# Reading a minibinder's interface with a formyl transferase domain protein

The starting design was a helical, 72-residue minibinder against a formyl transferase N-terminal domain-containing protein.

Target sequence: MKVFISGQKYFAREVLRLCLHMDIEVVGVCCPFGDKYLGELAALNSIPIINAGTLNEMNMPMCDLGITAHSFDYIGKKVRYIPKLGWIGYHPSLLPRHRGRSSIEWAIRMNDPITGGSIYWLNAGIDRGDIMIQDWCFIPPDYRLKPRKGAKRLWDEELLPMGLKLFKMAFKLLLNGEIIRHPQDNRFSTFEPNLNIKDIYRPDLLMIEQHASPST

Starting binder: MESIFEFARRLRERLNRNPREMMREFLERLEEQGITSQQEIAAALILFASGADQEAQEVFRERLREFLRRQR

Backbone model:
Amino acid sequence: MKVFISGQKYFAREVLRLCLHMDIEVVGVCCPFGDKYLGELAALNSIPIINAGTLNEMNMPMCDLGITAHSFDYIGKKVRYIPKLGWIGYHPSLLPRHRGRSSIEWAIRMNDPITGGSIYWLNAGIDRGDIMIQDWCFIPPDYRLKPRKGAKRLWDEELLPMGLKLFKMAFKLLLNGEIIRHPQDNRFSTFEPNLNIKDIYRPDLLMIEQHASPST
Amino acid sequence: MESIFEFARRLRERLNRNPREMMREFLERLEEQGITSQQEIAAALILFASGADQEAQEVFRERLREFLRRQR
Repeated sequence: MKVFISGQKYFAREVLRLCLHMDIEVVGVCCPFGDKYLGELAALNSIPIINAGTLNEMNMPMCDLGITAHSFDYIGKKVRYIPKLGWIGYHPSLLPRHRGRSSIEWAIRMNDPITGGSIYWLNAGIDRGDIMIQDWCFIPPDYRLKPRKGAKRLWDEELLPMGLKLFKMAFKLLLNGEIIRHPQDNRFSTFEPNLNIKDIYRPDLLMIEQHASPST
Repeated sequence: MESIFEFARRLRERLNRNPREMMREFLERLEEQGITSQQEIAAALILFASGADQEAQEVFRERLREFLRRQR
């Protein structure tokens, strides 16, 4: 299986390292020039580097799978269809809940008892593609006292390690020819706005209130 | 038949007063209804427990840890 990684920083480096440990051929990476994590490991392994912001259909190599891990680049339509299987990414929420930015902090601010991470297939939408696999973790109740600090801690201790575990599981499944695609159920979707909201008042949890009627 | 979401809302009204009983009833209903969608289970759990006070959250965390181990 040939893969391409678009990403940056520590998490993306660990995804590349995982691929190398699993003998997965990494045909290239896209990252910011001078990236001291993903870029440095790619250079050490003689993996071609495409500078962040320059990835396009003319310079991306043919591969089986694209991977995003803190990607600087938006994966547009022409690039998105180059990998034979498509692109997978990791979103640190229980998709379709908390689509978009700051999902970890939003889960804490909303007083969610649990959150998790989702490996999902990229499409044209933001965090809207089919789910491949998910896992759950607890949110400690006291994290709500300092949601930004709590989000950082939850990322470091639970959701980053979970993301690496889930990528490993995804790679094993794909190497065995198992292509899992669970459509997101929009009844449960949320897309939280600006983080200027400091309380948990969200009476319009769109996934529950708007979609409470049973489907026929 | 009452949906898991309608049930969760009903039990949530009493969760802070009787957290051990409400948590037991909620988790038992999840299993009895045979709900297999992880997206649906997560939504129901979040709806049920999102308004929990500190004491109810401690009961929720204790019981949910056991429940999640059984799902894996």

Helix 3 lay across target P96, P113, I114 and F188, while helix 4 ran along the target strand bearing W136 and F138. All structures and effects on binding here are computational predictions, presumably reasonable but not measured.

## 1. Q39S+E40F

According to the model, Q39S+E40F likely diminished binding greatly. Binder Q39 had rested against target P96, I131 and F188 and hydrogen-bonded to the backbone of P183 and D185; binder E40 had also touched target F188. The mutant could not be placed reliably. Serine may be too short for those bonds, though either mutation could be responsible.

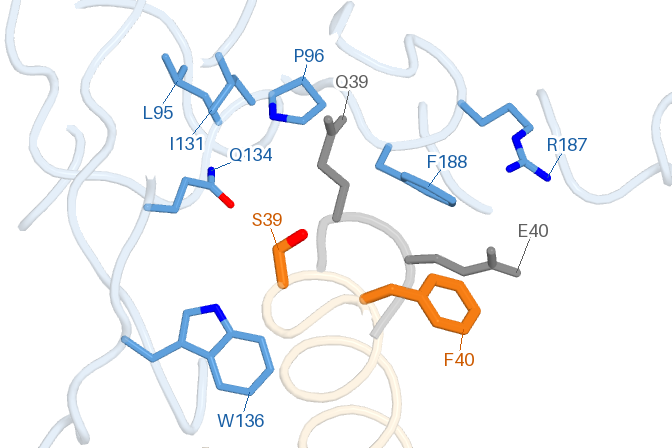
Q39S+E40F laid onto the parent pose near target P96, I131 and F188, with old side chains gray, new ones orange and target residues blue. In every panel, a dashed line is a polar contact in that particular model; the text counts only contacts that most of the models share.

## 2. Q38I+L64Y

Set against the parent sequence, Q38I+L64Y was far inferior in predicted binding. Binder Q38 had grazed target Q134, and binder L64 had leaned on target F138. No convincing complex emerged. Tyrosine may have crowded the strand, but its effect was not isolated.

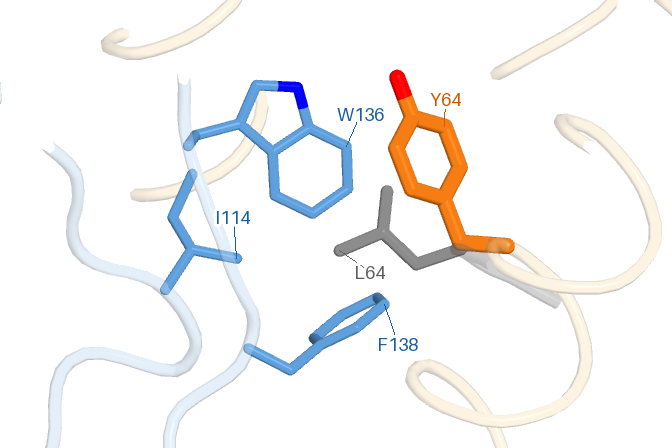
L64Y beside target I114, W136 and F138.

## 3. I46F

In a word, the prediction for I46F was worse. The ring kept isoleucine's contacts with target R97, P113 and I114 and added D112 and I208. The binder shifted, gaining contacts through helix 1 and Q38 while its A49, Q57 and L64 lost target P113, P141 and F138, respectively. I suspect the extra bulk levered it out of a better seat.

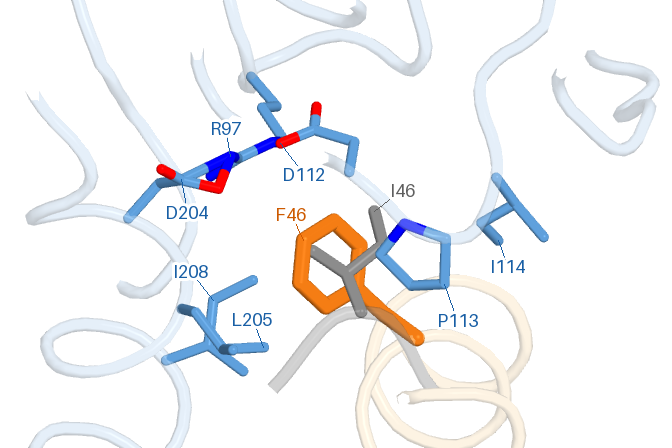
I46F among target R97, D112, P113, I114 and I208.

## 4. R72G

The model suggested that R72G left binding about unchanged. The binder's last residue gave up a salt bridge to target D135, and glycine made no lasting contact. Ion pairs at flexible ends are often worth little. The parent sequence stayed.

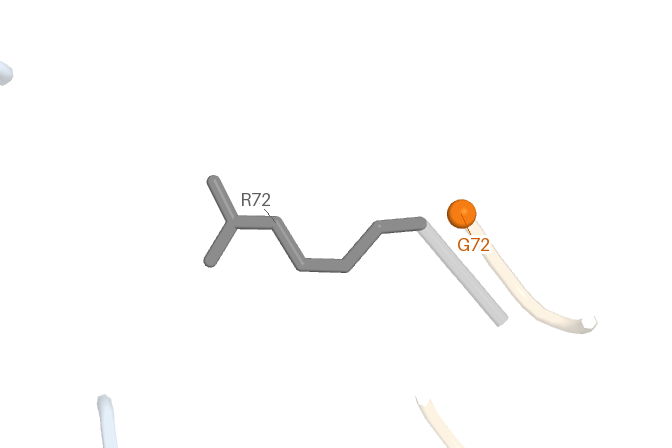
R72G, with the parent binder laid onto the mutant's pose.

## 5. I41Q+R72P

Compared with the parent sequence, I41Q+R72P had much poorer computed binding. Binder I41 had made no persistent target contact, yet the mutant had no dependable pose. Since the R72 salt bridge had seemed dispensable, perhaps glutamine disturbed the binder's own packing, or proline did harm that glycine had not.

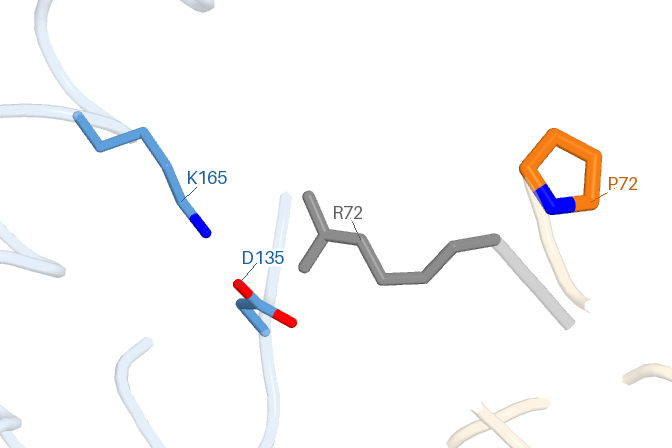
R72P laid onto the parent pose near target D135 and K165.

## 6. A43E+E58G

I would sum up the prediction for A43E+E58G as much worse. Binder E43 kept alanine's contact with target F188 and added a salt bridge to R97, but binder Q39 and Q57 lost target I131 and P141, respectively. Position 58 held no steady contact before or after. Burying a charge, or loosening helix 4 with glycine, may have outweighed the new bridge.

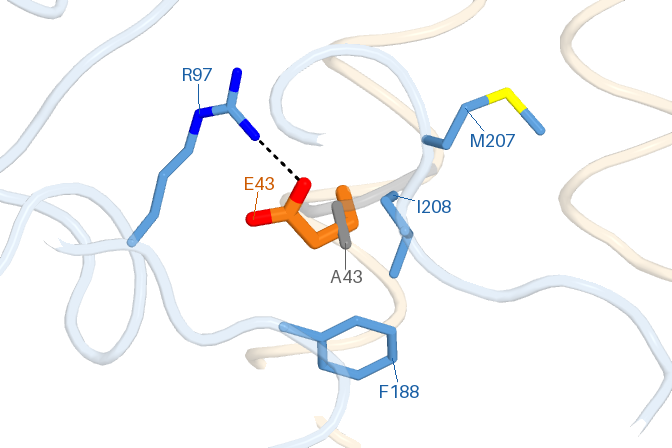
A43E near target R97 and F188.

## 7. F5E

Going by the model, F5E likely weakened binding. This helix 1 phenylalanine had sat against target F188, which glutamate only brushed. That aromatic surface presumably suits a nonpolar partner better than a carboxylate.

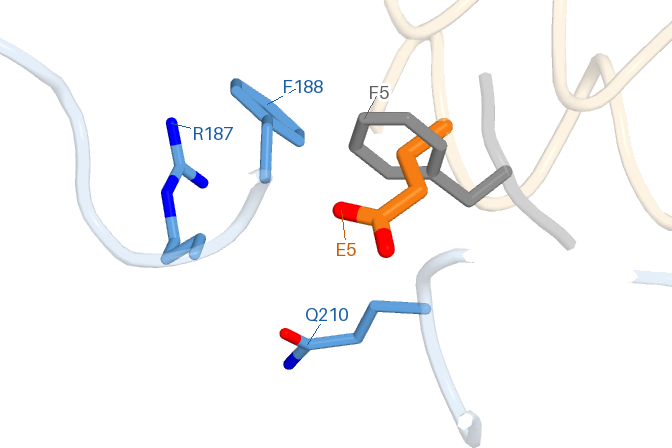
F5E beside target R187, F188 and Q210.

## 8. S50E+F60I

Against the parent sequence, S50E+F60I came out superior in predicted binding, and both mutations were carried forward. Binder loop residue 50 lost a backbone hydrogen bond to target N111, now only skimming N111 and P113. In helix 4, residue 60 traded target P113 for F138.

The binder resettled: Q38 bonded to the backbone of target Q134, binder Q57 moved from target P141 to F138, and binder R61 met target W136, while binder L64 and L68 lost their earlier contacts. The smaller isoleucine may have allowed this, though neither mutation was tested alone.

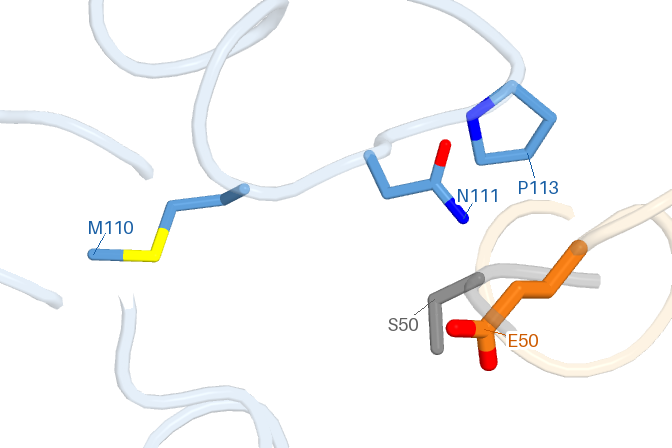
S50E near target M110, N111 and P113.

## 9. Q39S+L64K

The short verdict on Q39S+L64K, as modelled, was far worse. In the parent sequence, binder Q39 had retained its bonds to the target backbone, and L64 had come to lie against target W136. The mutant found no trustworthy placement. Shortening the glutamine and putting a charge beside the tryptophan are both plausible causes.

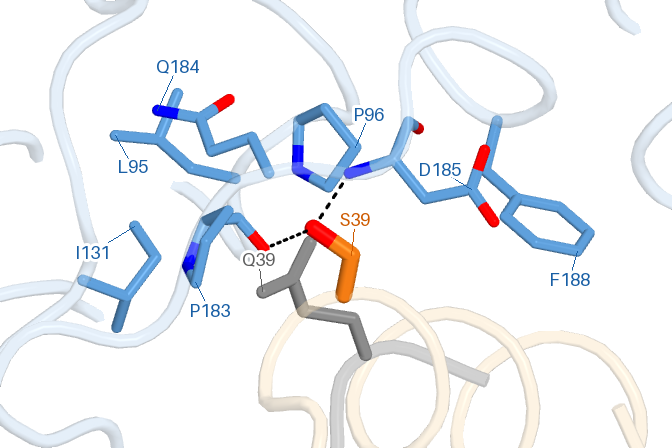
Q39S among target P96, I131, P183 and D185.

## 10. F5L+Q57Y

The model indicated that F5L+Q57Y likely reduced binding sharply. Binder F5 had contacted target F188 and E209, and binder Q57 had contacted target F138. With no reliable mutant pose, I could not separate losing a ring on helix 1 from adding one on helix 4.

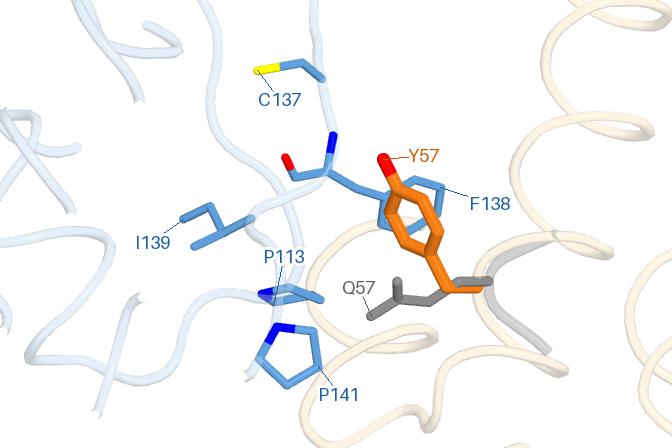
Q57Y laid onto the parent pose near target F138 and P141.

## 11. A42F+E50Q

Beside the parent sequence, A42F+E50Q showed better computed binding and replaced it. Binder A42, in helix 3, had scarcely reached target L94 and I114; phenylalanine settled against L94, Q134 and W136. Binder residue 50 stayed marginal, and Q38 lost its hydrogen bond. Filling a largely hydrophobic hollow seems a plausible explanation, although removing the charge at 50 may have helped.

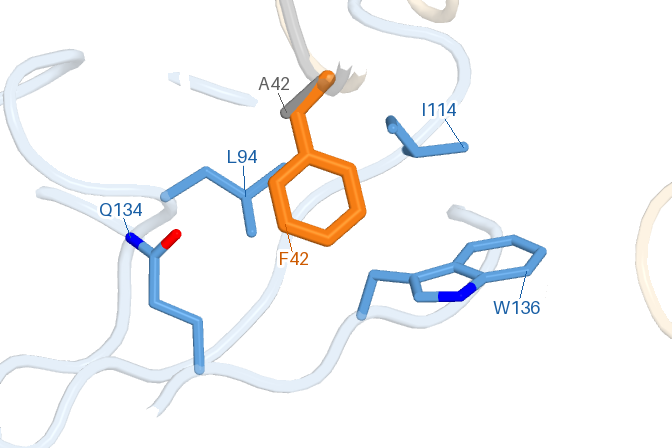
A42F among target L94, I114, Q134 and W136.

## 12. I46Q

My one word for the I46Q prediction would be better, and it joined the parent sequence. Isoleucine had touched target P113 and I114; glutamine touched D112 and I114 and hydrogen-bonded to the I114 backbone. Binder L45 also gained target W136, and binder A49 gained target F138. The amide apparently satisfied a backbone group that neither isoleucine nor phenylalanine could.

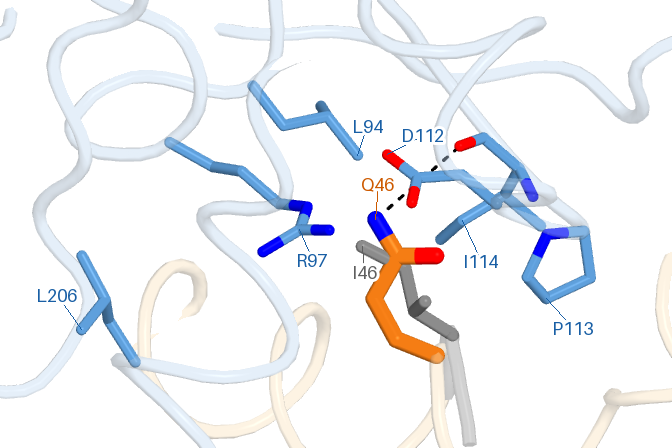
I46Q beside target D112, P113 and I114.

## 13. Q57Y+R61K

By the model's account, Q57Y+R61K likely cost a great deal of affinity. Binder residue 57 still met target F138, but residue 61 left that ring and merely grazed target W136. Binder L45 and A49 lost their new contacts. Both mutants containing Q57Y had now fared badly, which casts suspicion on tyrosine without isolating it.

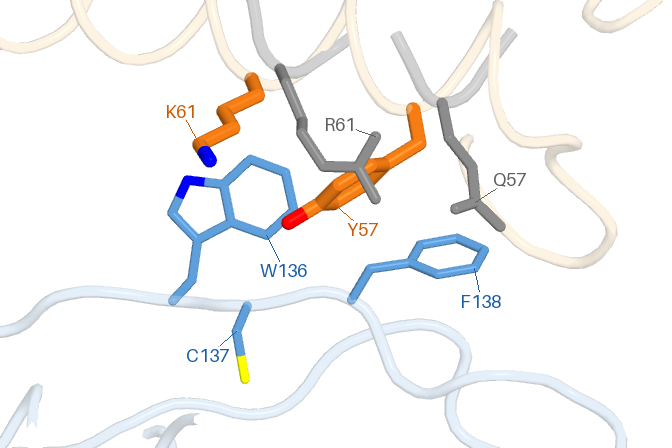
Q57Y+R61K alongside target W136, C137 and F138.

## 14. F42S+R61P

Weighed against the parent sequence, F42S+R61P was predicted to bind far less well. Serine gave up the ring's packing against target L94, Q134 and W136, only brushing L94 and I114, and the binder shifted. Proline still touched target F138 but could have distorted helix 4, so the emptied hollow may be only part of the cause.

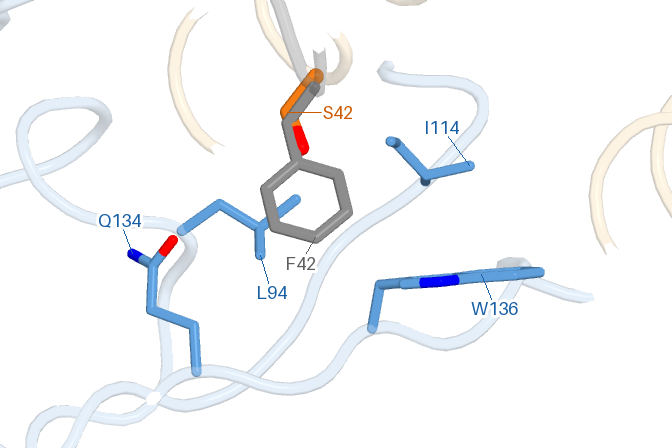
F42S among target L94, I114, Q134 and W136.

## 15. R65H

In a word, R65H was computed to be neutral. Neither side chain at this helix 4 position engaged the target steadily, and binder R61 lost target F138 at no evident cost. The parent sequence was kept.

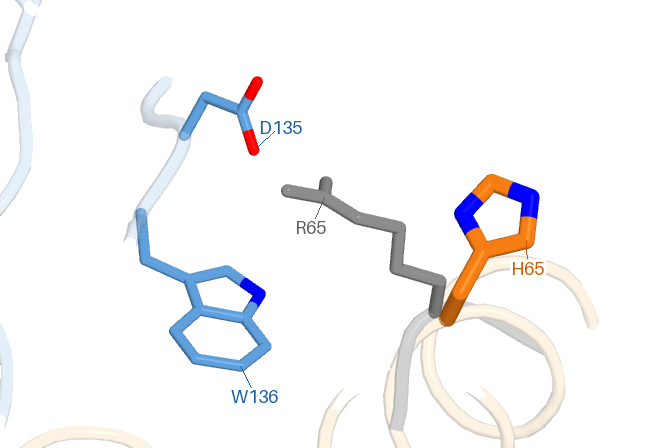
R65H near target D135 and W136.

## 16. Q39F+L45Q

From what the model said, Q39F+L45Q likely impaired binding severely. No credible pose remained. Phenylalanine cannot make the side-chain hydrogen bonds of binder Q39, and glutamine put a polar group where binder L45 had covered target I114 and W136. Either might explain the loss.

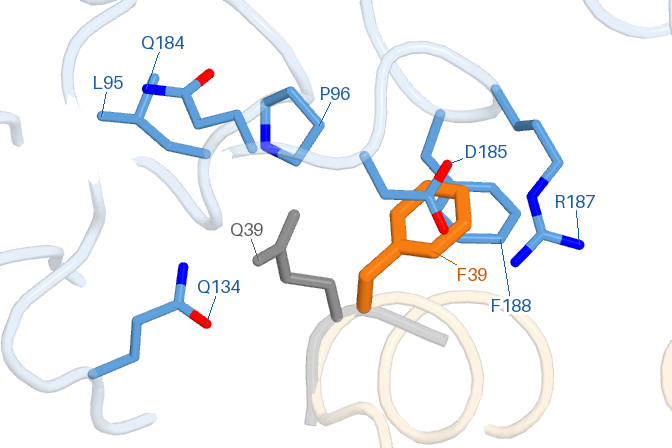
Q39F laid onto the parent pose near target P96, Q184 and D185.

## What this target wants

The best design carried A42F+I46Q+S50Q+F60I. It ranked far above the start in predicted binding, with a confidently modelled interface.

Final binder: MESIFEFARRLRERLNRNPREMMREFLERLEEQGITSQQEIFAALQLFAQGADQEAQEVIRERLREFLRRQR

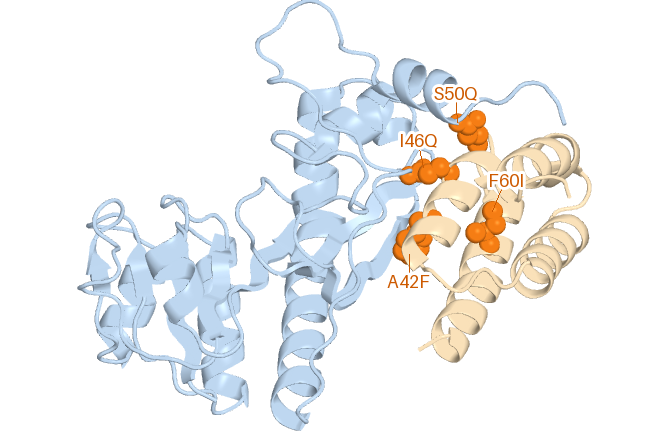
The final complex, with the target pale blue, the binder pale orange and side chains differing from the start as orange spheres.

The predictions favored a helix 3 that combined hydrogen bonds with hydrophobic packing. Glutamines at binder positions 39 and 46 reached the target backbone, the first at P183 and D185 and the second at I114. Between them, an aromatic at 42 and a leucine at 45 covered target L94, I114 and W136. Binder F5 and the small A43 lay against target F188, while helix 4 offered I60 to target F138 and L64 to target W136. Only positions 5 and 46 among these were tested singly, so the other preferences are less certain.

The predictions argued against glutamate at binder position 5 and phenylalanine at 46. Paired mutations also cast doubt on replacing Q39, on polar residues at 41, 42, 43, 45 or 64, on tyrosine at 57, and on glycine or proline within helix 4. Positions 65 and 72 each tolerated a substitution, and an extra contact or salt bridge did not by itself ensure better predicted binding.